User: A cysteine in one of the target's loops lies against a tryptophan on the binder. The target is cystatin-B-like isoform X1 from Mobula hypostoma.

Target sequence: MEGQTGTEQIVGGLSSPKKANGDIQAIVELMSSACSVKPAVEKDMDMKLKEYDAKLYCTQVVAGTMYYIKIHIGPGDECIHVKIFIPLPNLGQDTCFGGTQKHKKLSDPIIGF

Starting binder: QSAEEKAAILALIKLILRLARKLRANPEEEDPEKYQIAFWALRNLRKDVKGQGYGSSMRKIHRYLENKDYSGAIRVLKRVKREVEAQ

How do the two fit together?

Model: The structures and binding effects here are all computed, not measured. The binder's first helix runs along target residues D23 to S32. On its second helix, W40 lies against that cysteine, target C35, and against L30, I86, P87 and C96. Binder R43 and K47 form salt bridges with target D94, while N44 and D48 hydrogen-bond to target S32 and S33, respectively.

Mutations are always in the binder. Each design is built on the current lead and replaces it only if predicted to bind better.

User: What does A8L+E33M+Q36L+R43A do?

Model: Computed binding goes down sharply. Binder E33 loses its hydrogen bond to target Y67, Q36 its bond to the backbone of target I86, and R43 its salt bridge with target D94. The new leucines and methionine find nonpolar contacts, but these apparently cannot replace the polar ones. The starting binder remains the current lead.

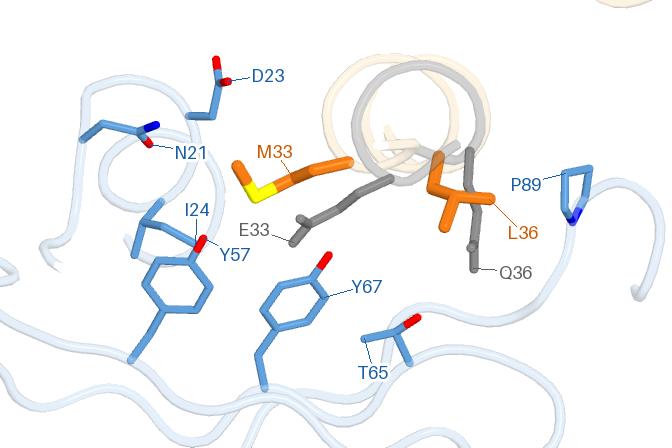
E33M and Q36L near target D23, I24, Y67 and P89, with old side chains gray, new ones orange and target residues blue. Only one of the repeated predictions is pictured each time, with dashes for its possible hydrogen bonds; a bond that most other predictions lack is treated as absent in the text.

User: And N44F+K47V?

Model: This is a better predicted binder and becomes the current lead. On the second helix, F44 trades the asparagine's hydrogen bond for packing against target L30, S32, A34 and C35. V47 gives up the salt bridge with target D94 and only grazes S33. Covering that largely nonpolar patch plausibly drives the gain, though the mutations are not tested separately.

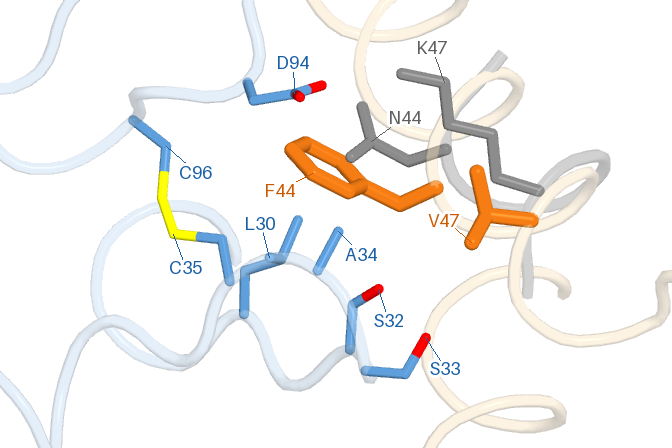
N44F and K47V with target L30, S32, S33, C35 and D94.

User: What about E33D+Q36D+W40D+F44M?

Model: The predicted effect is strongly negative, and the binder shifts position. D40 hydrogen-bonds to target T65 and Y67, abandoning most of the tryptophan's hydrophobic contacts, and D36 loses the glutamine's bond to target T65. D33 and M44 keep much of their predecessors' contact. Putting a charge where a large ring sat is the likeliest cost.

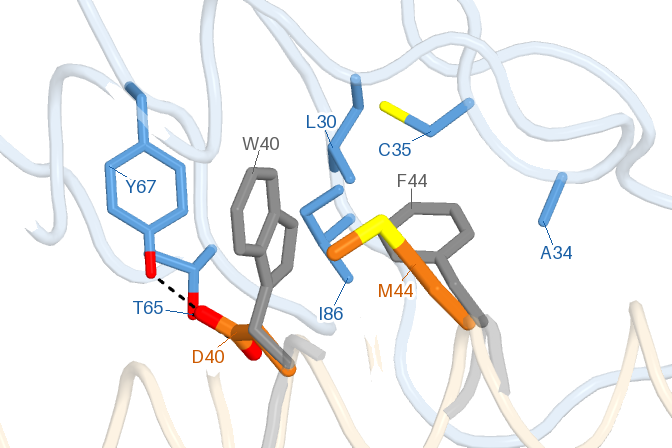
W40D and F44M near target L30, C35, Y67 and I86, with the old binder laid onto the new pose.

User: How does K22R+Y35L+F39A+D48Q fare?

Model: It is a far poorer predicted binder, and the model cannot place it reliably. In the current lead, K22 pairs with target D23, Y35 and F39 rest against target P89, and D48 hydrogen-bonds to target S32 and S33. Three separate regions change at once, so the cause stays open.

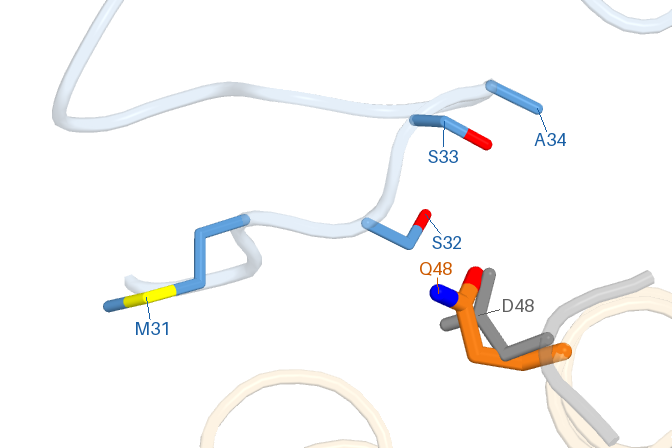
D48Q beside target M31, S32, S33 and A34.

User: What happens with E33Q+F44Y?

Model: The pair is predicted to be harmless but no improvement, so it is not kept. Q33 loses a salt bridge with target K18 but hydrogen-bonds to target Y57 and Y67. Y44 preserves the phenylalanine's packing and adds a hydrogen bond to the backbone of target D94. An extra bond need not bring a net gain.

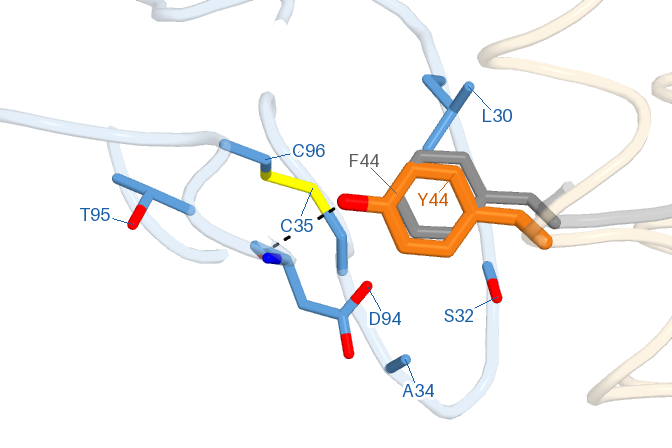
F44Y among target L30, S32, A34, C35 and D94.

User: And E33N+K34E+I37L+R43Y?

Model: Computed binding goes down. Binder E34 brings a negative charge close to target D23, while Y43 touches target Q93 but cannot form the arginine's salt bridge with D94. N33 loses its links to target K18 and Y57, and L37 still meets target I27. A poorer match to the two aspartates is a reasonable explanation.

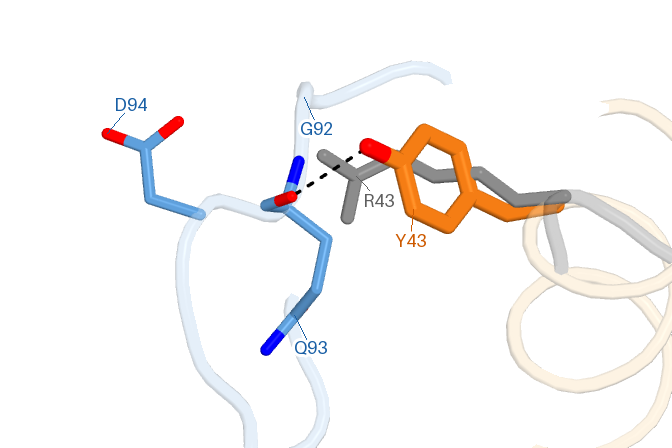
R43Y next to target G92, Q93 and D94.

User: What does F39A+F44L do?

Model: The predicted effect is positive, making this the current lead. Binder A39 lets go of target P89, and L44 keeps only target C35 from the phenylalanine's contacts. Nearby, binder W40 gains target C35 and loses C96. Smaller side chains may let the helix settle differently, but the contacts do not really explain the improvement.

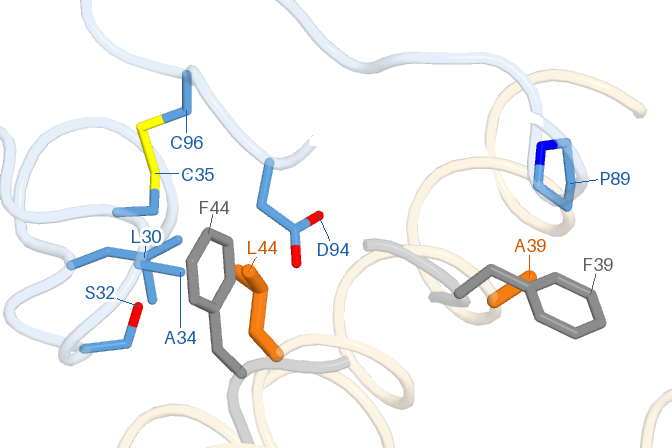
F44L and F39A with target L30, S32, C35 and P89.

User: How about I37L+V47K?

Model: This is a poorer predicted binder. L37 meets target I27 just as isoleucine does, and K47 restores the salt bridge with target D94. Elsewhere, binder W40 loses target I27, and E33 loses its hydrogen bonds to target Y57 and Y67. Those indirect losses may outweigh the recovered charge pair.

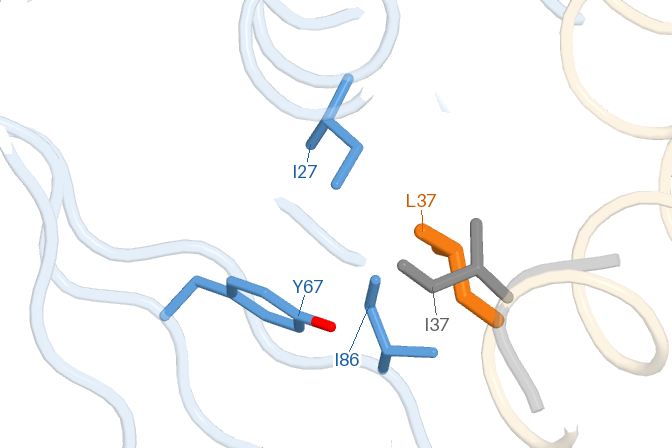
I37L near target I27, Y67 and I86.

User: And R18H+I37L+W40F+V47K?

Model: Computed binding goes up, and all four mutations enter the current lead. F40 retains target L30, C35, I86 and P87, gives up I27, and adds D94 and C96. L37 now spans target I27 and I86, and K47 pairs with target D94. On the first helix, H18 hydrogen-bonds to target D23 in place of arginine's salt bridge.

Since I37L+V47K alone is predicted to be harmful, the difference lies with R18H, W40F or both. Perhaps the smaller ring fits the hydrophobic patch better and leaves room for L37.

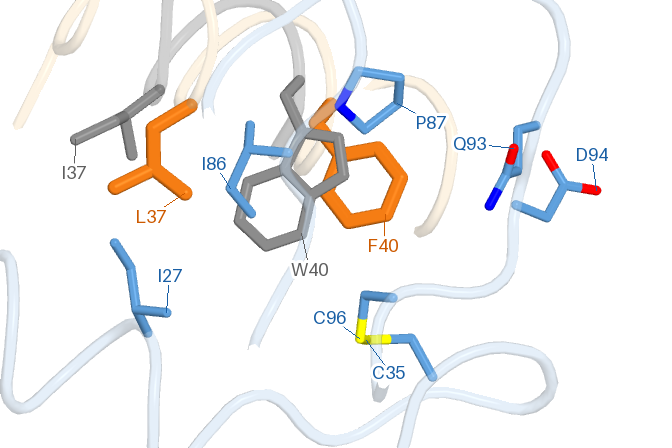
W40F and I37L with target I27, C35, I86, P87 and C96.

User: What about L19K+R43T?

Model: The pair is predicted to be harmful. K19, on the first helix, turns a marginal contact with target D23 into a salt bridge. T43 touches target L91 but loses the arginine's salt bridge with D94 and its hydrogen bond to the G92 backbone. The new charge pair seems not to repay that loss.

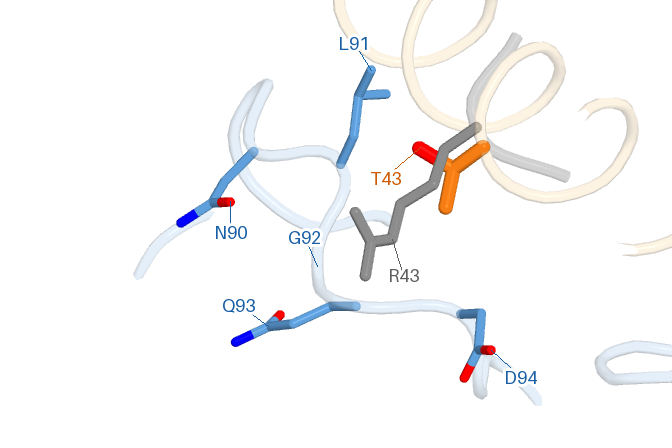
R43T beside target L91, G92 and D94.

User: What comes of L12T+E33D?

Model: Computed binding falls steeply. Binder L12 only brushes target L30, M31 and S32, and T12 brushes just M31. Position 33 stays at the fringe of target T65 and Y67 with either acid. Such small contact changes do not account for the drop, though leucine may help support the binder's own helices.

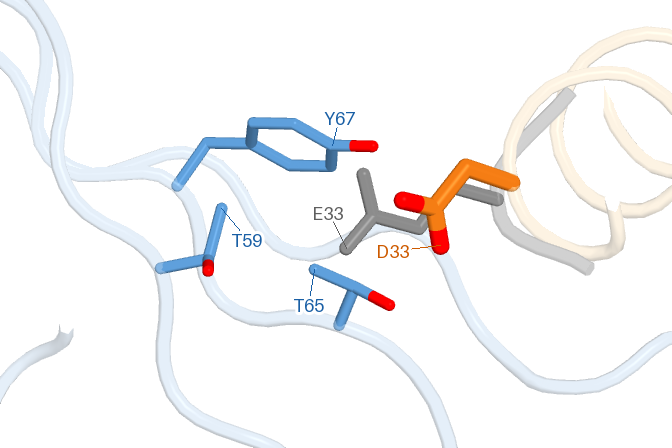
E33D near target T59, T65 and Y67.

User: And A8S+L12F+K34H+L44E?

Model: The predicted effect is strongly negative, and no dependable binding arrangement emerges. In the current lead, A8 and L12 lie near target M31, K34 pairs with target D23, and L44 covers target S32 and C35. Burying glutamate in the leucine's place could be costly, but any of the four may contribute.

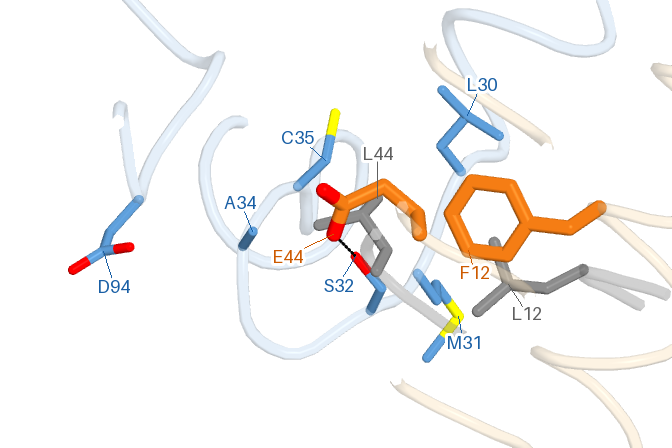
L44E and L12F with target L30, M31, S32 and C35.

User: How does L12I+F40A fare?

Model: It is a much poorer predicted binder, with its position on the target left uncertain. Alanine cannot fill the space F40 occupies among target L30, C35, I86, P87 and C96. That is the natural suspect, although the change to L12, at the edge of the interface, cannot be dismissed.

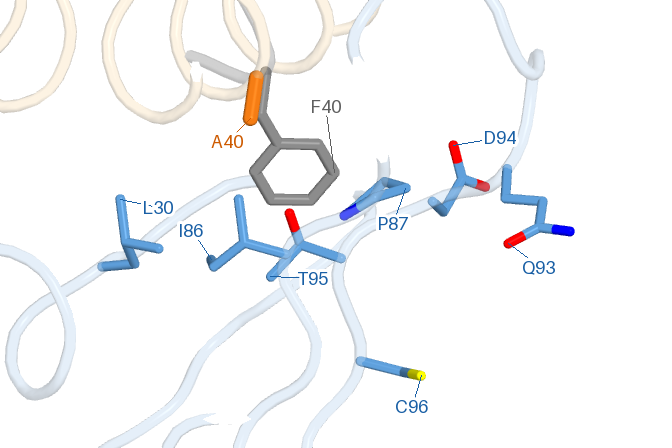
F40A with target L30, I86, P87 and C96.

User: What does L15Y+E33P do?

Model: Computed binding goes down a long way. Y15 keeps the leucine's contact with target A26, adds L30 and hydrogen-bonds to the D23 backbone. P33 scarcely reaches target Y67, and the neighboring binder residues Y35 and Q36 lose target P89 and L88. Proline may distort the second helix, or tyrosine may push the binder out of place.

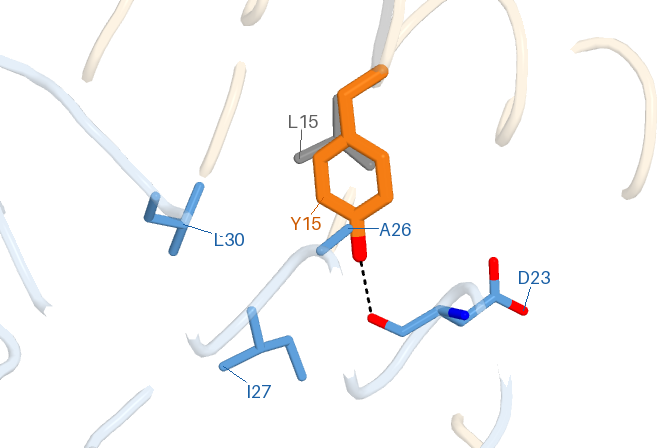
L15Y beside target D23, A26, I27 and L30.

User: And L19A+K34D?

Model: The predicted effect is negative. Binder A19 loses an already faint contact with target D23, while D34 replaces a salt bridge to that aspartate with a like charge. Repulsion is the likely reason, consistent with the earlier design containing K34E.

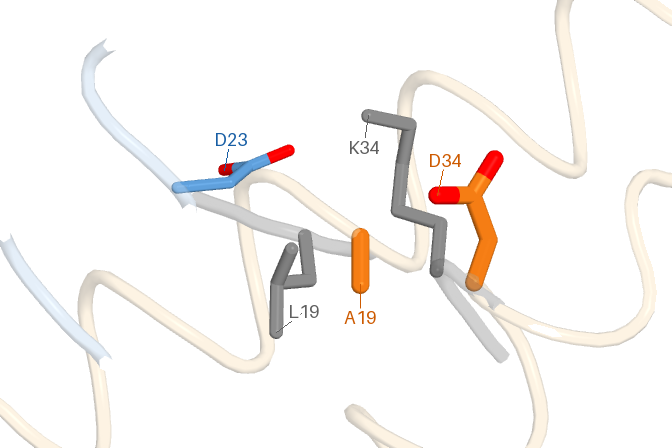
K34D and L19A near target D23.

User: What about A8K+H18D+L37V+R43M?

Model: This set is predicted to be harmful. K8 still touches target M31, and V37 still touches target I27 and I86. However, D18 loses the hydrogen bond to target D23, and binder K34 loses its salt bridge there too. M43 lies against target D94 with no charge to offer. Weaker pairing with both aspartates probably explains the decline.

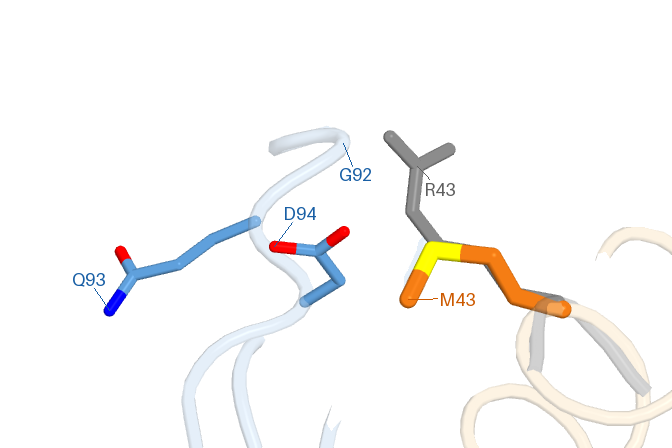
R43M next to target G92, Q93 and D94.

User: What happens with L15I+E33K+F40H+L44M?

Model: Computed binding drops heavily, and the model finds no convincing placement. Histidine puts a more polar ring where F40 meets the hydrophobic patch, which may be the trouble. But the mutations also alter the binder residues facing target A26, Y67 and C35, so none can be singled out.

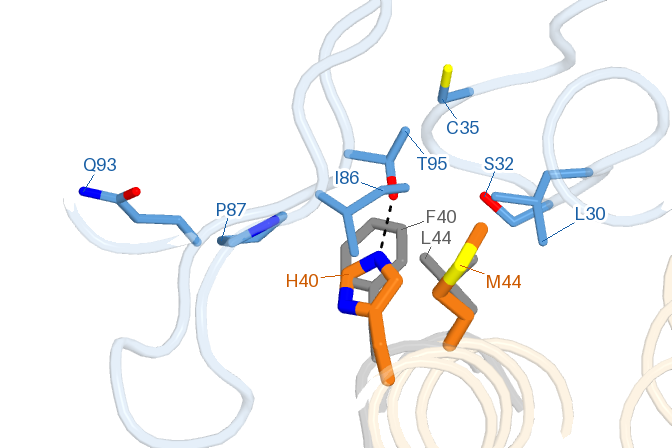
F40H and L44M among target L30, S32, C35, I86 and P87.

User: And R43S+D48H?

Model: This is a far poorer predicted binder. S43 makes no lasting contact, forfeiting the arginine's hold on target G92 and D94. H48 still touches target S32 but loses the aspartate's hydrogen bonds to the side chain and backbone of target S33. Polar anchors on two different loops disappear together, which plausibly explains the size of the fall.

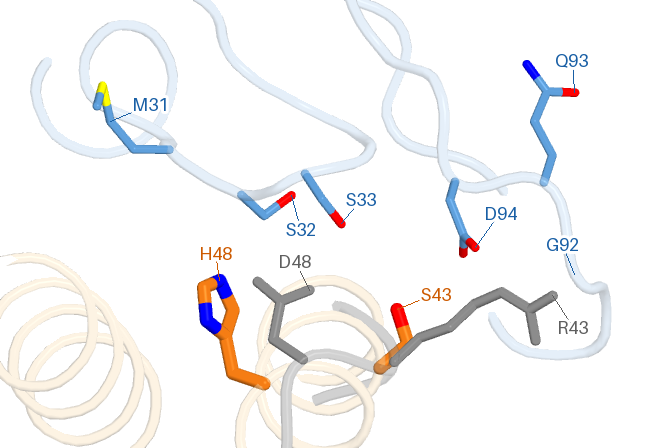
D48H and R43S with target S32, S33, G92 and D94.

User: Which design comes out best overall?

Model: The one produced by R18H+I37L+W40F+V47K. It is a far better predicted binder than the start, with a confidently modelled interface. Its net mutations are R18H+I37L+F39A+W40F+N44L, since position 47 returns to lysine.

Final binder: QSAEEKAAILALIKLILHLARKLRANPEEEDPEKYQLAAFALRLLRKDVKGQGYGSSMRKIHRYLENKDYSGAIRVLKRVKREVEAQ

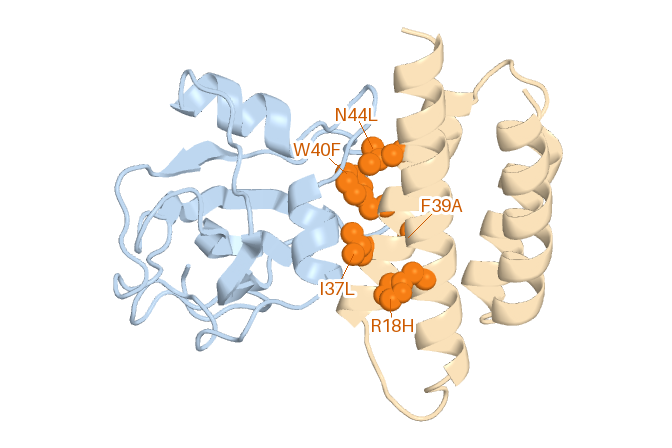
The final complex, with the target pale blue, the binder pale orange and side chains that differ from the start as orange spheres.

User: So what does this target want from a binder?

Model: The predictions favor a hydrophobic center with polar anchors around it, mostly on the binder's second helix. Because mutations come in groups, each preference is an inference.

At the center, they favor a nonpolar aromatic ring at binder position 40, against target L30, C35, I86, P87 and C96. The best design has phenylalanine there, flanked by L37 on target I27 and I86 and by L44 on target S32 and C35. More bulk is not always preferred, and alanine suffices at position 39.

Around the edge, they favor binder R43 reaching target G92 and D94, D48 hydrogen-bonding to target S33, and K34 pairing with target D23. Binder H18 and K47 also meet these two target aspartates, though their individual value is less clear.

The predictions argue against aspartate, alanine or histidine at binder position 40, glutamate at 44, and acids at 18 or 34, near target D23. Every design that replaces binder R43, D48 or L12 is a poorer predicted binder, so those are best left alone, even though L12 makes little contact with the target.